A site that mixes exposed aromatic side chains with acidic and other polar groups poses a double problem: a binder has to cover the nonpolar surface without stripping polar groups of water and leaving them unpartnered. Here such a site, mostly helical, lay on CTO1 family protein C17G9.12c from Schizosaccharomyces pombe, and variants of a nanobody (VHH) were ranked against it. All structures and outcomes below were computed, and none was measured.

Target sequence: MLYIVDFDETITTYDTIHLLAEAVNKPEEWSVISDKYWQEYLAWREALPHSTTLTSYLPLLGGSRYLEEASIKRIEKSQYFSGLSEGALDNIVQLITLRAGFVEFINALVPDLRVSKTIFHVLSVNWSARVIEQTLLHHTDLTADLLCVHANDFDFDTSTNTTNGRILARNASSLLMNSTDKVREFRRIVQTDAVSSPLNVVYIGDSPTDFGCLQISPISILMRSNQKYYDILSRFEDVQLVDISEFPVQKAVPGKKIIYTCSDWCAIQKAFLA

Starting nanobody: QWQLVESGGGLVQAGGSLRLSCTASGFTFSNYAMAWYRQTAGNEREWVAFIGQAGDTRAAKSVKGRFTISRDNAKNTVYLQMNSLKPEDTAVYYCATHRYYAAGSHFQHWGQGTPVTVSS

Residues are numbered sequentially along each chain, not by an antibody convention. Every replacement was made in the reference, meaning the best nanobody up to that trial.

## Trial 1: Y32E

In CDR1, Y32E replaced a tyrosine that only grazed target S31. The variant was far inferior by the score and was dropped. It could not be placed on the target with confidence. So slight a contact does not explain the loss, though the ring may have supported the binder's own loops.

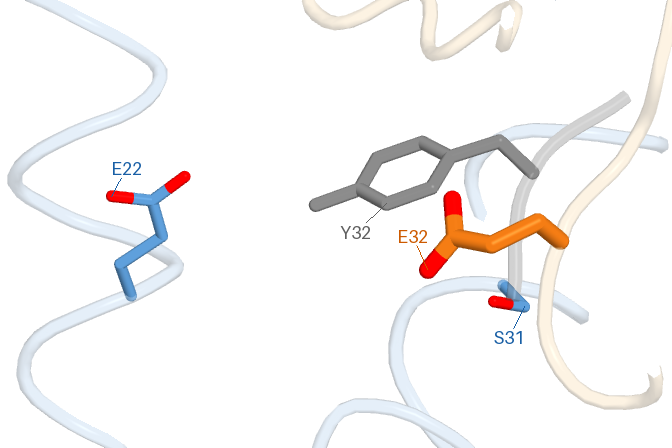
Y32E beside target E22 and S31, with the old side chain in gray, the new one in orange and target residues in blue. Only one of the repeated predictions is pictured each time, with dashes for its possible hydrogen bonds; a bond that most other predictions lack is treated as absent in the text.

## Trial 2: G104H

G104H added a side chain to a CDR3 glycine in marginal contact with target Y37. It underperformed badly in silico, so the starting design remained the reference. No reliable binding arrangement emerged. The loop may need glycine's backbone freedom here, or may lack room for a ring.

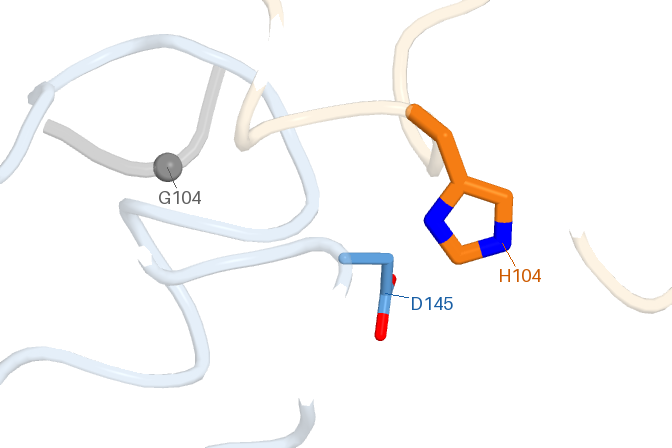
G104H with target D145, the reference binder overlaid on the variant's pose.

## Trial 3: R58T

R58T shortened and neutralized a CDR2 residue that brushed target Q39. This design was far superior by the score and became the reference. T58 touched Q39 just as lightly, but contacts changed elsewhere. Binder R99 gained a backbone hydrogen bond to target W38, while binder Y100 gained one to target W30 and also bonded to S71. Framework Y37 lost its packing against target W38. Removing the long, charged arginine may have let CDR3 seat differently.

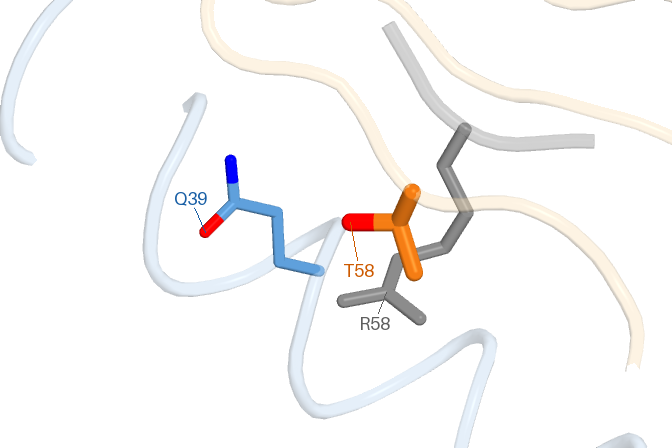
R58T beside target Q39.

## Trial 4: A59D

A59D introduced an acid at a CDR2 position with no consistent target contact. The replacement was expected to help and was carried forward. D59 had no steady partner on the target either, so the effect was probably indirect. Binder R99 exchanged its bond to target W38 for hydrogen bonds to S31 and the P27 backbone, and binder F107 came to rest against target D15.

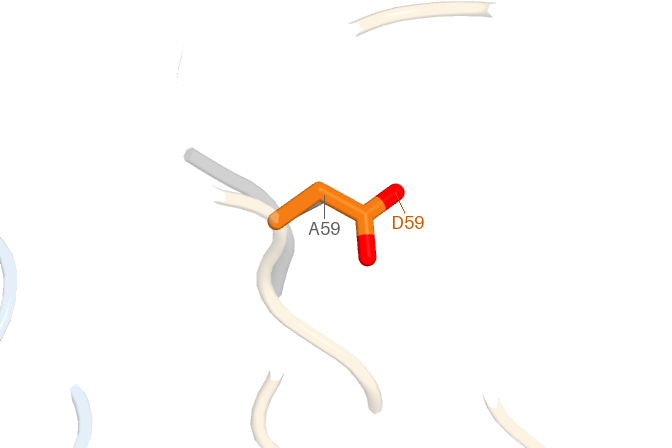
A59D, with no target residue near enough to be drawn.

## Trial 5: Y100L

Y100L replaced a CDR3 tyrosine that lay against target W30, S34, Y37, W38 and S71, hydrogen bonding to S71 and making backbone bonds to W30 and S34. The variant underperformed the reference by a wide margin in silico, and tyrosine stayed. Leucine contacted target Y37, W38 and Y41 but kept none of those bonds, and binder R99 lost its bonds to target P27 and S31. The site appeared to favor a broad ring with a polar tip, which leucine cannot supply.

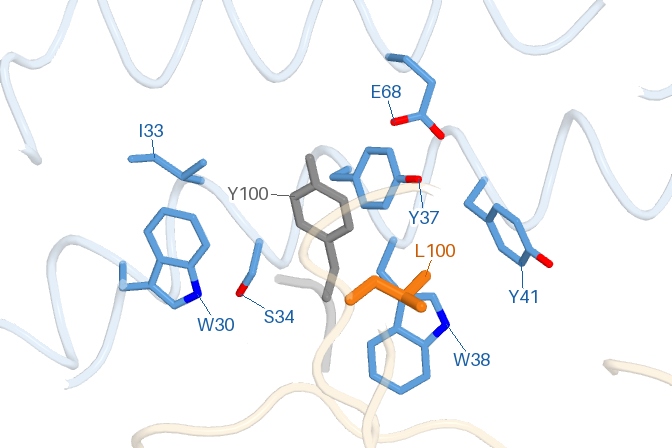
Y100L among target W30, I33, S34, Y37, W38, Y41 and E68.

## Trial 6: A103S

A103S added a hydroxyl to a CDR3 alanine resting on target E68. It was expected to hurt greatly and was not kept. Serine made a backbone hydrogen bond to target E68, bonded to the M177 backbone and touched N178. However, binder N31 and R99 lost their bonds to target S31, and R99 its bond to P27. The new polar contacts may have come at the expense of the fit elsewhere.

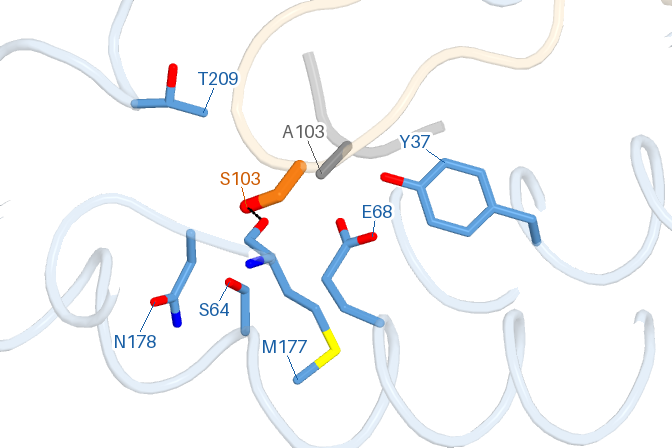
A103S among target Y37, S64, E68, M177, N178 and T209.

## Trial 7: A103W

A103W put a large aromatic group in place of the same alanine beside target E68. By the score it was far inferior, leaving the reference unchanged. Tryptophan reached target Y41, W44, L61, P208 and T209 and formed new hydrogen bonds, but the binder shifted, and its R99 and Y100 lost bonds to target P27, S31 and W30. The indole was probably too large for the original arrangement.

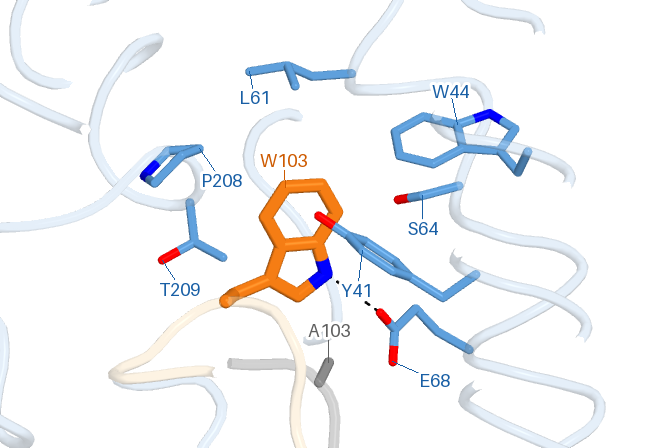
A103W with target Y41, W44, L61, S64, E68, P208 and T209, the reference binder overlaid on the variant's pose.

## Trial 8: A103P

A103P exchanged that alanine, still against target E68, for proline. The variant slightly outperformed the reference in silico and took its place. Proline retained the E68 contact and added target V125, W127 and M177, while binder Y101 gained a backbone hydrogen bond to W127. A compact, nonpolar ring plausibly suited this hydrophobic patch better than serine's hydroxyl or tryptophan's bulk, and may have stiffened the loop.

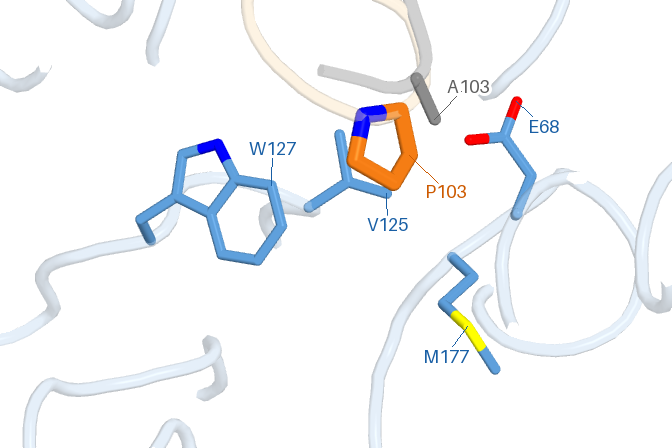
A103P beside target E68, V125, W127 and M177.

## Trial 9: N31I/A102N

N31I/A102N altered a CDR1 asparagine with a backbone hydrogen bond to target S31 and a CDR3 alanine lying against target I17 and W127. The pair was expected to hurt severely and was discarded. I31 kept the backbone bond and touched target P27, while N102 hydrogen bonded to target D15. The binder moved, and its D56 lost a hydrogen bond to target Q39. Crowding at position 102 was a possible cause, but neither replacement was tested alone.

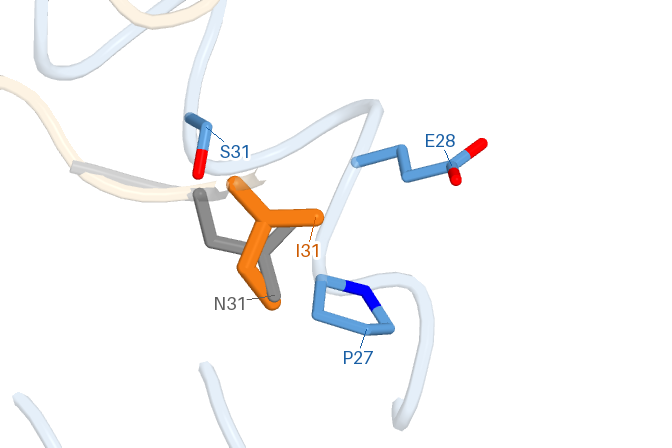
N31I beside target P27, E28 and S31.

## Trial 10: H98F/A102Y

H98F/A102Y enlarged two CDR3 residues, the histidine against target W38 and the alanine against target I17 and W127. The result was far inferior by the score, and neither was retained. F98 still met target W38, whereas Y102 contacted target D8, D15, I17 and V125. The binder was again displaced, losing the salt bridge from its E44 to target R235 while gaining one to R45. This also fitted limited room at 102, although H98F could have contributed.

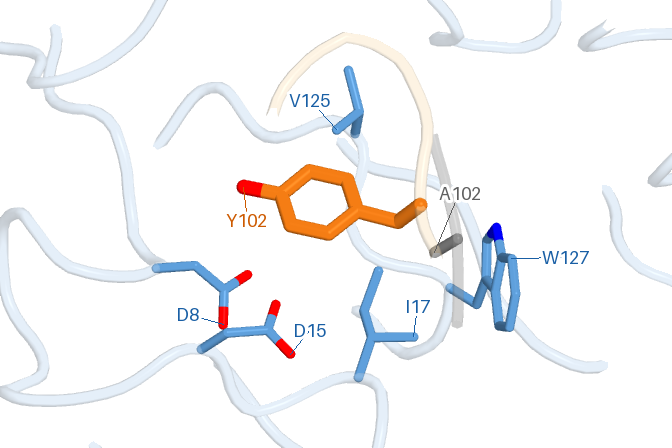
A102Y among target D8, D15, I17, V125 and W127.

## Trial 11: Q53T/A102G

Q53T/A102G changed a CDR2 glutamine that touched target S31 and made a backbone hydrogen bond to D35, along with the alanine against target I17 and W127. This combination outperformed the reference in silico, and both replacements were carried forward. T53 kept the glutamine's contacts and added packing and a side-chain hydrogen bond to target D35. G102 only skimmed the target, and binder Y100 now reached target W127, although binder Y101 lost its bond there. The threonine hydroxyl, the extra room in CDR3 or both could account for the gain.

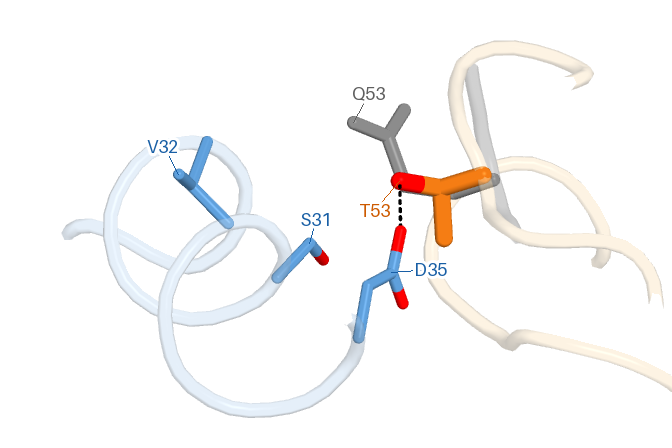
Q53T beside target S31, V32 and D35.

## Trial 12: R99Q/H106F

In CDR3, R99Q/H106F replaced an arginine bonded to target S31 and the P27 backbone, and a histidine that hydrogen bonded to target Y37 while touching Y37, W38 and Y41. The variant was slightly inferior by the score and was set aside. Q99 bonded to target S34 instead, and F106 preserved the aromatic contacts without the hydrogen bond. The lost bonds may explain the small cost, which could not be assigned to either replacement.

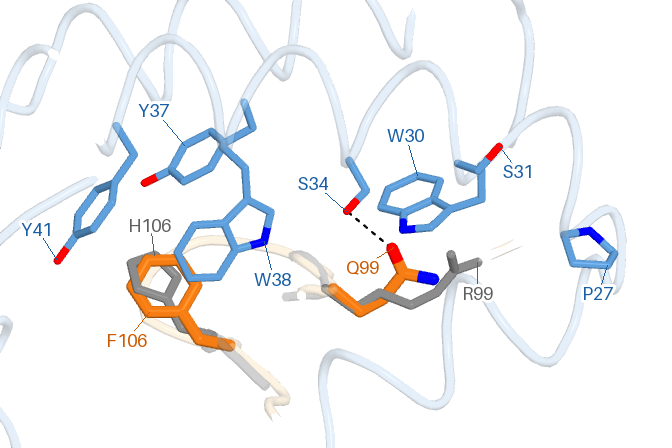
R99Q/H106F with target P27, W30, S31, S34, Y37, W38 and Y41.

## Trial 13: Q108F

Q108F replaced a CDR3 glutamine lying against target W38. It was expected neither to help nor to hurt, so the reference stood. Phenylalanine met the same tryptophan, suggesting that this contact did not require an aromatic partner.

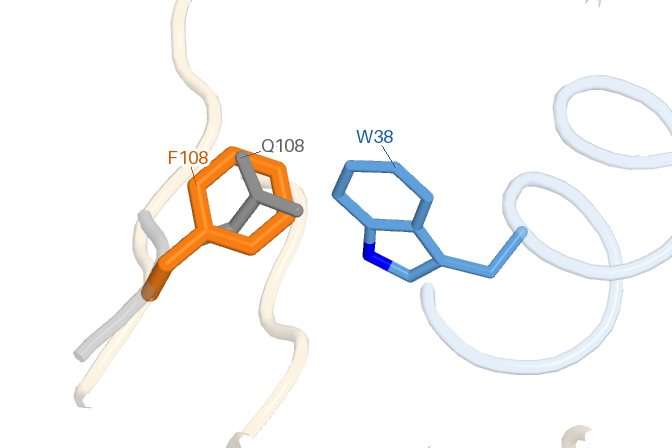
Q108F beside target W38.

## Trial 14: D56Q/H106V

D56Q/H106V changed a CDR2 aspartate that bonded to target Q39 while sitting near the like-charged D35, and the histidine against target Y37, W38 and Y41. The variant was about level with the reference by the score and was not adopted. Q56 hydrogen bonded to target D35 and binder T58 to target Q39, while V106 touched only W38. Relief of charge repulsion may have offset the lost packing, or both replacements may have mattered little.

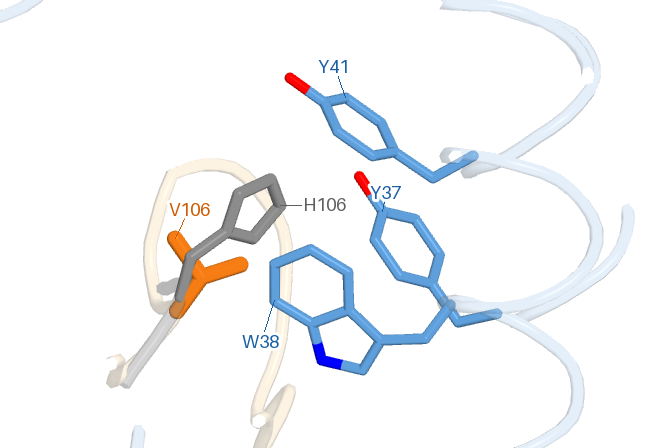
H106V beside target Y37, W38 and Y41.

## The resulting interface

The best design came from trial 11. It carried Q53T/R58T/A59D/A102G/A103P and was far superior to the start by the score.

Final nanobody: QWQLVESGGGLVQAGGSLRLSCTASGFTFSNYAMAWYRQTAGNEREWVAFIGTAGDTTDAKSVKGRFTISRDNAKNTVYLQMNSLKPEDTAVYYCATHRYYGPGSHFQHWGQGTPVTVSS

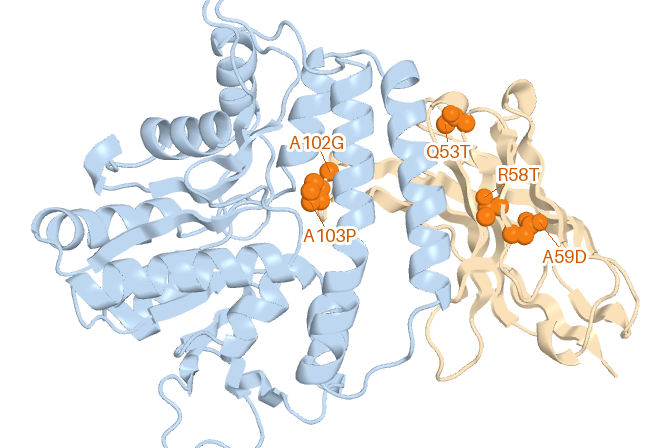
The final complex, with the target in pale blue, the binder in pale orange and side chains that differ from the start as orange spheres.

CDR3 dominated the confidently predicted interface. Its Y100 lay among target W30, Y37, W38 and W127 and hydrogen bonded to E68 and S71. Binder F50, H98, H106 and Q108 also contacted target W38, while framework W47 covered target L42 and E46, and framework E44 paired with target R235.

For a binder to this site, the predictions favor tyrosine at 100, a compact nonpolar residue such as proline at 103, and glycine at 104. Less directly, since they come from paired replacements, they favor a very small residue at 102, threonine at 53 facing target D35, and perhaps arginine at 99 reaching target P27 and S31. They also favor tyrosine at 32, threonine at 58 and aspartate at 59, despite little or no target contact. They disfavor serine or tryptophan at 103, probably bulk at 102, and in general new contacts gained at the cost of the hydrogen bonds along the target helix from P27 to Q39.